Student: The target is V-type ATP synthase subunit F from Bacillota.

Target sequence: MYKIGVMGGRETVMGFKALGLDVFPVDSADEARHTLRRITSGESEYAILYLEENLAAELSHEIDRFKDSPTPAIILIPGRDGTLGLGQSALRSAVERAVGSNIL

Starting minibinder: PSLEELKEEIKKELVEKLSSPKITVEAIEKRIKILKERLKLLDEAKKYYVEKEEKEGEDASVPIELVEEKKEEVKIALAALEEALKKKKS

Predicted structure:
Amino acid sequence: MYKIGVMGGRETVMGFKALGLDVFPVDSADEARHTLRRITSGESEYAILYLEENLAAELSHEIDRFKDSPTPAIILIPGRDGTLGLGQSALRSAVERAVGSNIL
Amino acid sequence: PSLEELKEEIKKELVEKLSSPKITVEAIEKRIKILKERLKLLDEAKKYYVEKEEKEGEDASVPIELVEEKKEEVKIALAALEEALKKKKS
């Protein structure tokens, strides 16, 4: 069973709950680290995990552990002004990340 | 440029980058295996949301669209890796 999750501050994630995604509100980097470890322990339930960008800087080592794992695909939520449509550079970057930063 | 033309351009750029001698056949093969498994798991994620929409009546169009977008990104990456692998092995 594979799902999509969103982790971040409450105001960030509650909007995603309304869209049908599982949400993990966290108040600190320590809470985020614990939550990430919990939801990725054992058999993974999440194919995709969206992570608020401000948390990614503090969790870089934890995120790096999943670079060679089929799940979860960890995707950063960009700043508030991100467009709904993808530009050419967004698609290019996403495909390059799928190929793998450790290869390129 | 159309979306399909952009995807082909991205693939060609990646095949060229993957042709670098410092990138080994083993690294490419390992990544292909990971991405093929990821694609299968993304198919299962789509199935989960389609079934949830059907059984529970909740609109799941957004999570389904997100899965399809991620699947497309993985497919382009796989195509580039497989083409680069074929060139290195011949």

Tutor: Nothing here is measured in a lab: the structures and the effect of every edit are computed predictions.

Student: How do E37R, Y49S and L66F together alter the interaction?

Tutor: The predicted interaction is greatly diminished, so the starting design remains the incumbent. In it, Glu37 touches the target's Pro70, Tyr49 lies against the target's Lys3 and Ile4, and Leu66 meets the target's Ile4, Leu21 and Tyr50. The variant has no reliable placement, so the loss can't be traced to one edit.

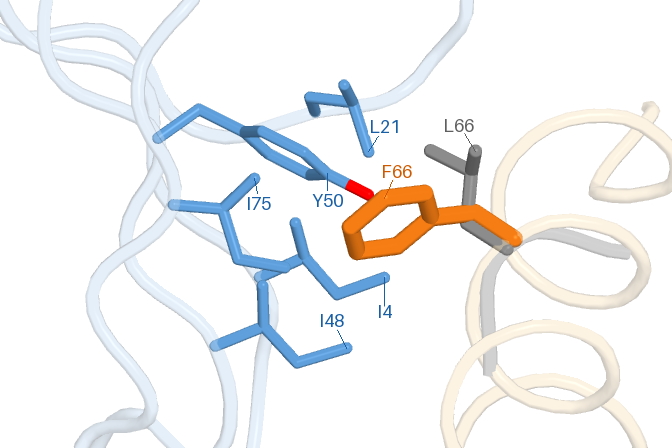
L66F overlaid on the earlier pose near the target's Ile4, Leu21 and Tyr50, with the old side chain gray, the new one orange and target residues blue. The close-ups each come from a single predicted structure, whose polar contacts are dashed; a bond that most other predictions lack is treated as absent in the text.

Student: What would you expect from K52G?

Tutor: Expect weaker binding, so the incumbent stays. Lys52, in the binder's second helix, only grazes the target's Gly20, and glycine makes no lasting contact. So little is lost that I suspect glycine's tendency to loosen helices.

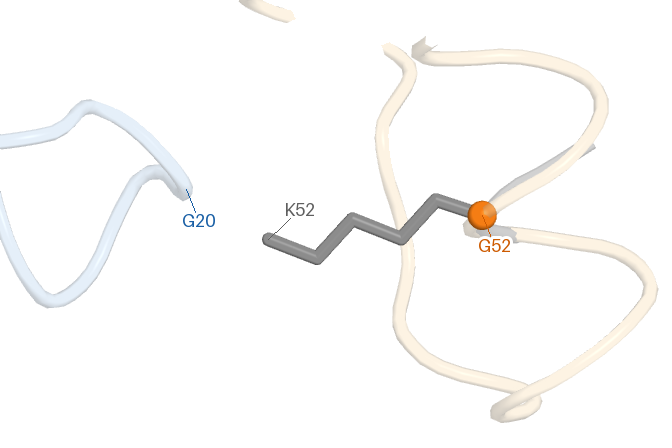
K52G beside the target's Gly20.

Student: Does Y49F strengthen the binder's hold?

Tutor: Yes, predicted binding is far stronger, and this becomes the incumbent. Tyr49, in the second helix, hydrogen-bonds to the backbone of the target's Ile4. Phenylalanine gives up that bond and the contact with the target's Lys3, but nestles among the target's Ile4, Leu19, Leu21 and Tyr50. Removing the hydroxyl probably lets the ring settle into this hydrophobic patch. Other contacts shift too, with the binder's Arg31 gaining a salt bridge to the target's Asp68.

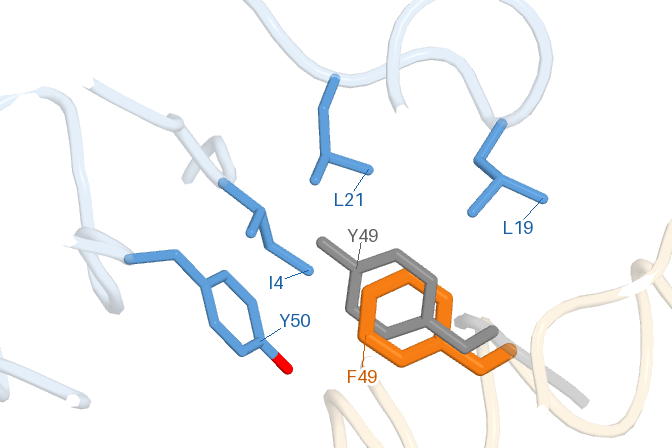
Y49F among the target's Ile4, Leu19, Leu21 and Tyr50, with the old binder overlaid on the new pose.

Student: What does I76T do to the strength of the complex?

Tutor: Nothing notable is predicted, and it isn't kept. Both side chains touch the target's Val95 from the third helix. Threonine is branched like isoleucine and apparently retains enough nonpolar surface.

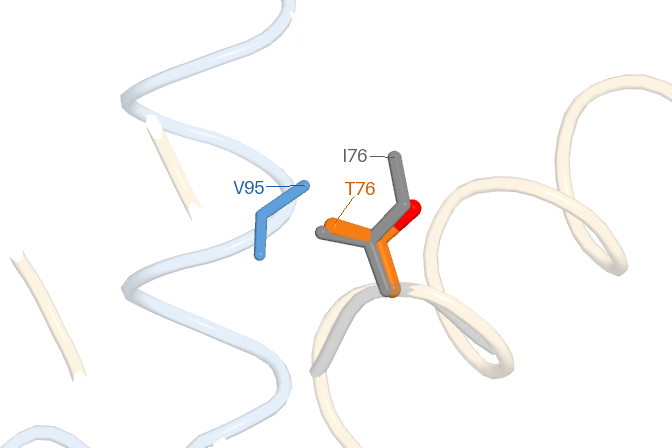
I76T against the target's Val95.

Student: Which way does binding move with R38W, P63N and V67E?

Tutor: Downward in the prediction, so all are dropped. Trp38 moves arginine's hydrogen bond from the backbone of the target's Ser69 to that of Pro70. In the third helix, Asn63 trades proline's contacts with the target's Phe16 and Tyr50 for Leu19, while Glu67 hydrogen-bonds to that Tyr50. The binder's Phe49 also loses the target's Ile4. Polar groups may disturb the hydrophobic patch, but no edit is isolated.

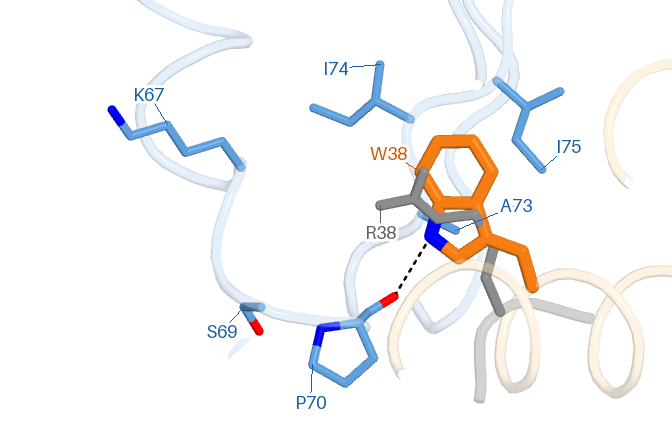
R38W near the target's Ser69, Pro70, Ala73 and Ile75.

Student: How do I23F, E37D and L41R alter the interaction?

Tutor: It is predicted to diminish, and the incumbent stands. In a binder loop, Phe23 exchanges the target's Ile103 for Ser101 and Leu104. Asp37 still touches the target's Pro70, and Arg41 keeps leucine's partners, the target's Tyr2 and Ala47. Either a charge on that nonpolar surface or a bulky ring at the target's tail could be responsible.

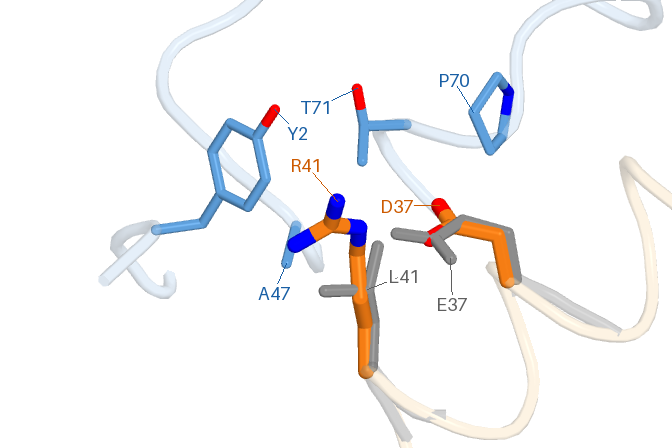
L41R and E37D near the target's Tyr2, Ala47 and Pro70.

Student: What would you expect from L18S, E58K and L66A?

Tutor: Expect weaker binding, so none is kept. Leu18, in the first helix, rests on the target's Val99 and Leu104, which serine scarcely reaches. Ala66 keeps the target's Tyr50 but loses Ile77. Lys58, in a loop, adds a hydrogen bond to the backbone of the target's Ala18. Shrinking both leucines plausibly costs more than that bond returns.

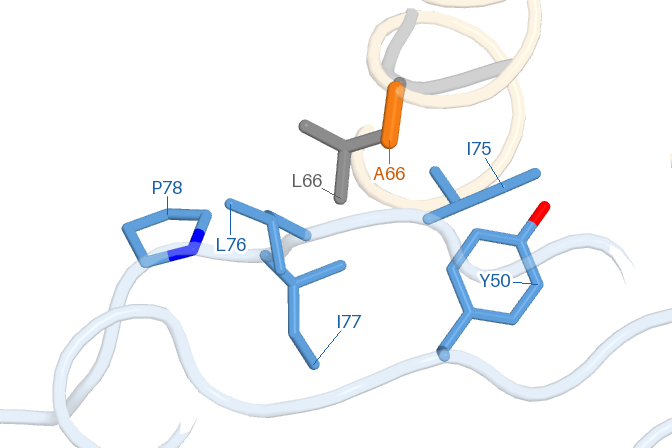
L66A near the target's Tyr50 and Ile77.

Student: Does E9I strengthen the hold?

Tutor: No, predicted binding stays roughly where it is, as does the incumbent. Glu9, in the first helix, forms a salt bridge with the target's Arg92, whereas isoleucine finds no regular partner. The bridge seems dispensable, as charge pairs exposed to water often are.

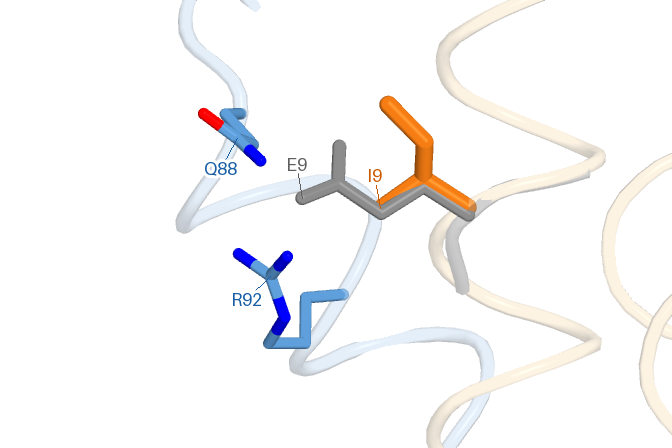
E9I near the target's Gln88 and Arg92.

Student: What does R38P do to the complex?

Tutor: The prediction is that it weakens it, so it is discarded. Arg38 hydrogen-bonds to the backbone of the target's Ser69 and touches Ala73, while proline meets only the target's Pro70. Proline also lacks the backbone hydrogen a helix needs, so it may distort the second helix.

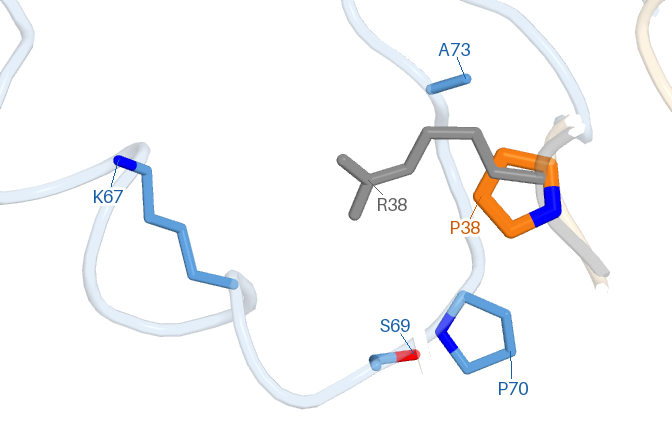
R38P near the target's Ser69, Pro70 and Ala73.

Student: Which way does binding move with R38K?

Tutor: There is no clear predicted change, and arginine stays. Lysine also gives up the target's Ser69 and Ala73 for Pro70, yet is tolerated. That suggests proline's trouble lies in its shape more than in those missing contacts.

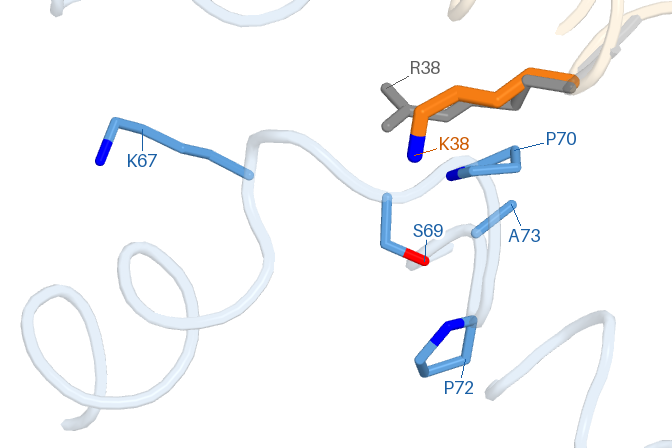
R38K near the target's Ser69, Pro70 and Ala73.

Student: How does F49E alter the interaction?

Tutor: The modelled interaction is greatly diminished, and phenylalanine stays. The ring sits among the target's Ile4, Leu19, Leu21 and Tyr50, and with glutamate there is no trustworthy pose at all. Burying a charge there is probably too costly, which fits the gain from removing tyrosine's hydroxyl.

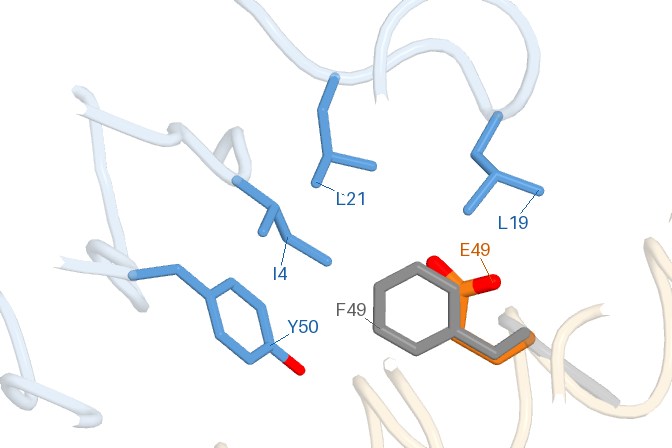
F49E overlaid on the earlier pose among the target's Ile4, Leu19, Leu21 and Tyr50.

Student: What would you expect from I23L?

Tutor: Expect roughly unchanged binding, with no new incumbent. Either side chain reaches the target's Ile103 from the binder's loop, so their different branching seems unimportant.

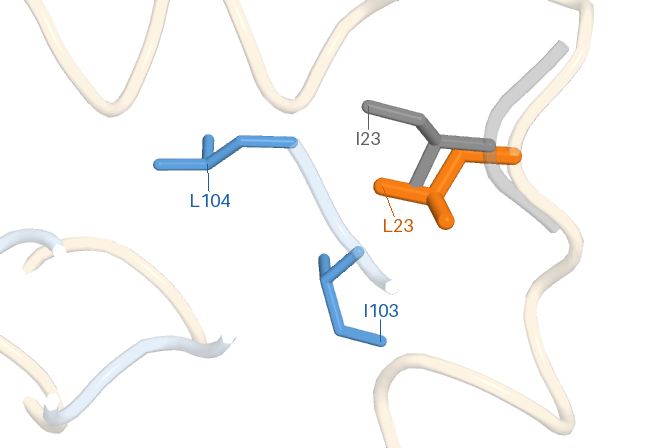
I23L beside the target's Ile103 and Leu104.

Student: Does K30P strengthen the hold?

Tutor: No, predicted binding stays about level, and it isn't adopted. Lys30 only brushes the target's Asp68, and proline loses even that. This position lies nearer the start of the second helix than 38 does, which may make proline easier to accommodate.

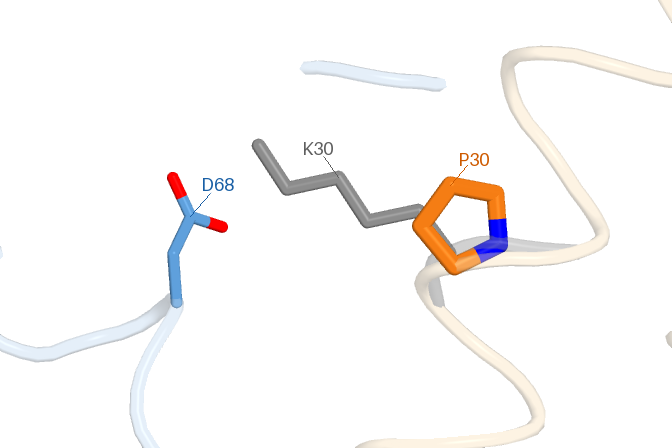
K30P near the target's Asp68.

Student: What does E73Q do to the complex?

Tutor: Nothing notable in the prediction, so glutamate stays. From the third helix, Glu73 touches the target's Ala94, and glutamine adds Val95. The charge apparently matters little to this contact.

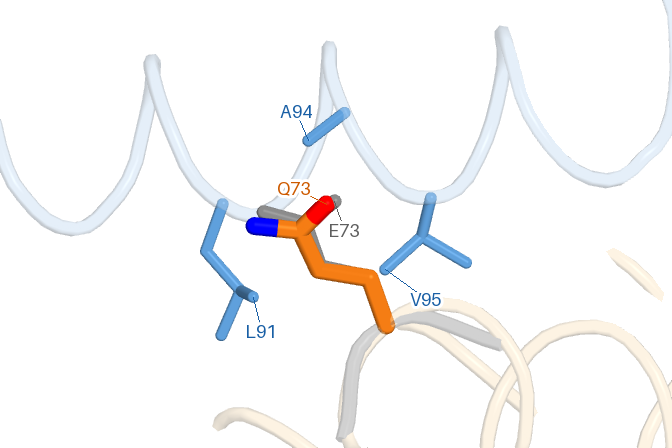
E73Q near the target's Ala94 and Val95.

Student: Which way does binding move with I34L?

Tutor: Neither way appreciably, as computed, and the incumbent holds. Ile34, in the second helix, lies against the target's Asp68, and leucine extends along that loop to Ser69 and Pro70. Touching more residues doesn't necessarily improve a design.

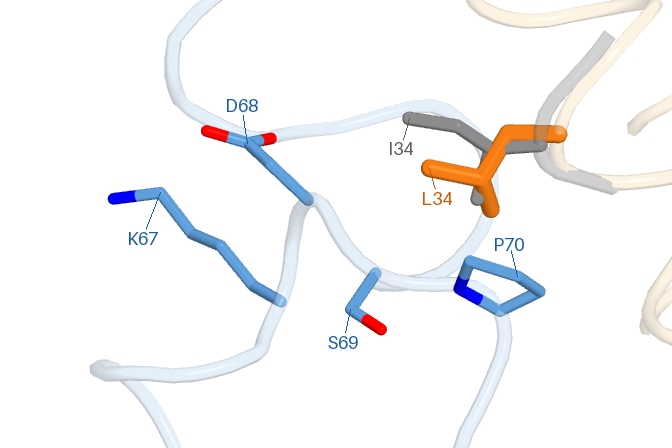
I34L along the target's loop from Lys67 to Pro70.

Student: How does R38Q alter the interaction?

Tutor: The predicted interaction is enhanced, making this the incumbent. In place of arginine's bond to the target's Ser69, glutamine hydrogen-bonds to the backbone of Pro70 and rests against both Pro70 and Ala73. A shorter, neutral amide seems to fit this loop better. The gain comes even though the binder's Arg31 loses its salt bridge to the target's Asp68.

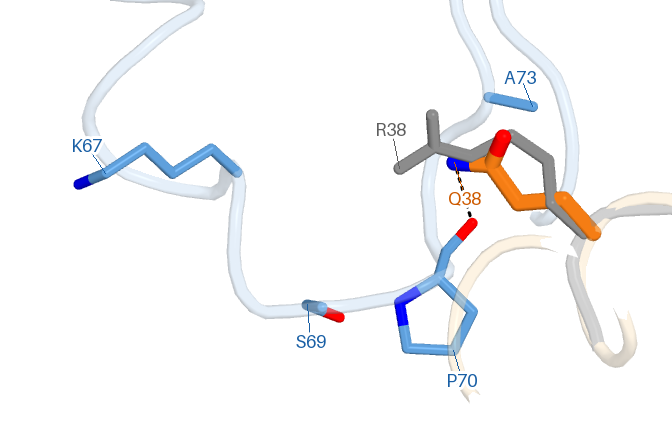
R38Q near the target's Ser69, Pro70 and Ala73.

Student: What would you expect from A27R, E37I and E65Y?

Tutor: Expect about the same binding, so none is carried forward. Ala27 hardly reaches the target's Ile103, while arginine hydrogen-bonds to the backbone of the target's Asn102. Ile37 keeps glutamate's contact with the target's Pro70, and position 65 stays clear of the target either way. A bond to a possibly mobile tail may be worth little, or the effects may cancel.

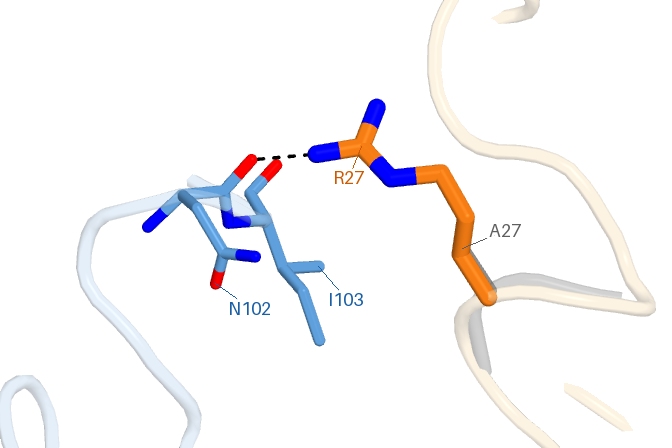
A27R near the target's Asn102 and Ile103.

Student: Do I10L, L18I and K70R strengthen the hold?

Tutor: Yes, binding is predicted to strengthen, and all three enter the incumbent. In the first helix, Leu10 keeps the target's Leu91, Arg92 and Val95, while Ile18 keeps the target's Val99 and swaps Leu104 for Ile103. In the third, Arg70 stays on the target's Ile75 but moves lysine's hydrogen bond from the backbone of the target's Ile74 to that of Ala94, despite approaching the target's positive Arg97. The fit around the target's last helix may improve, but no single edit can be credited.

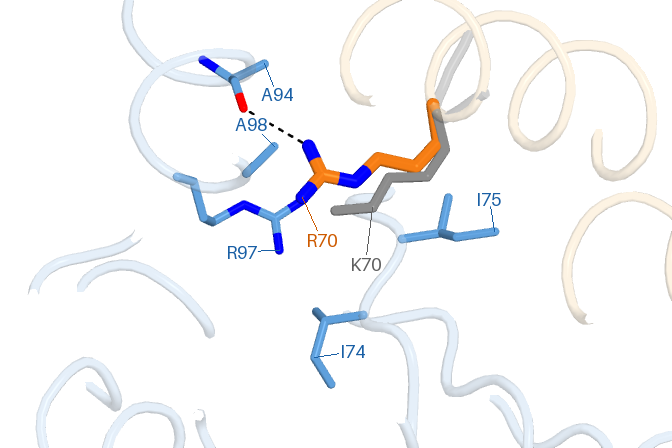
K70R near the target's Ile74, Ile75, Ala94 and Arg97.

Student: What does Q38L do to the complex?

Tutor: It is predicted to weaken it, so glutamine stays. Leucine keeps the target's Ala73 but loses both the packing and the hydrogen bond with Pro70. Though similar in size, it has no polar tip to offer the loop's backbone, which probably explains the drop.

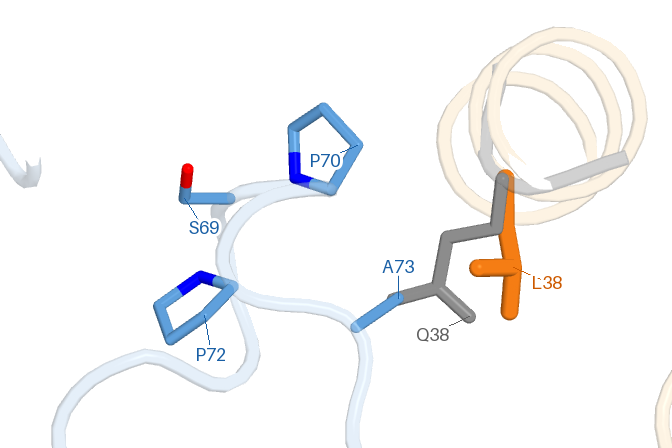
Q38L near the target's Pro70 and Ala73.

Student: Which design comes out best overall?

Tutor: The one carrying I10L, L18I, R38Q, Y49F and K70R. It has a confidently modelled interface and far stronger predicted binding than the start.

Its sequence: PSLEELKEELKKELVEKISSPKITVEAIEKRIKILKEQLKLLDEAKKYFVEKEEKEGEDASVPIELVEERKEEVKIALAALEEALKKKKS

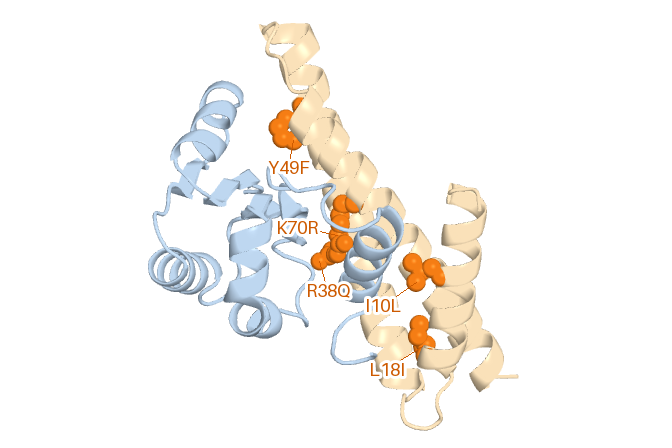
The final complex, with the target pale blue, the binder pale orange and the side chains changed from the start as orange spheres.

Student: What does this target want from a binder?

Tutor: The predictions most clearly favor phenylalanine at binder position 49, in the patch formed by the target's Ile4, Leu19, Leu21 and Tyr50. Tyrosine there fares much worse, as does glutamate. At binder position 38 they favor glutamine, which both packs against the target's Pro70 and bonds to its backbone. Arginine and lysine are serviceable there, while leucine and proline are best avoided.

The favored design also lays its aliphatic Leu10 and Ile18 along the target's last helix and tail, with Arg70 bridging the target's Ile75 and Ala94, though these are supported only as a set. Keeping the binder's Leu41, Pro63 and Leu66 nonpolar and their present size looks prudent, again on evidence from combined edits.

Binder positions 9, 30, 34, 73 and 76 tolerate the changes tried, and extra contacts alone bring no dependable gain. Above all, the predictions argue against charge in the hydrophobic patch, and against breaking the second helix with proline at 38 or glycine at 52.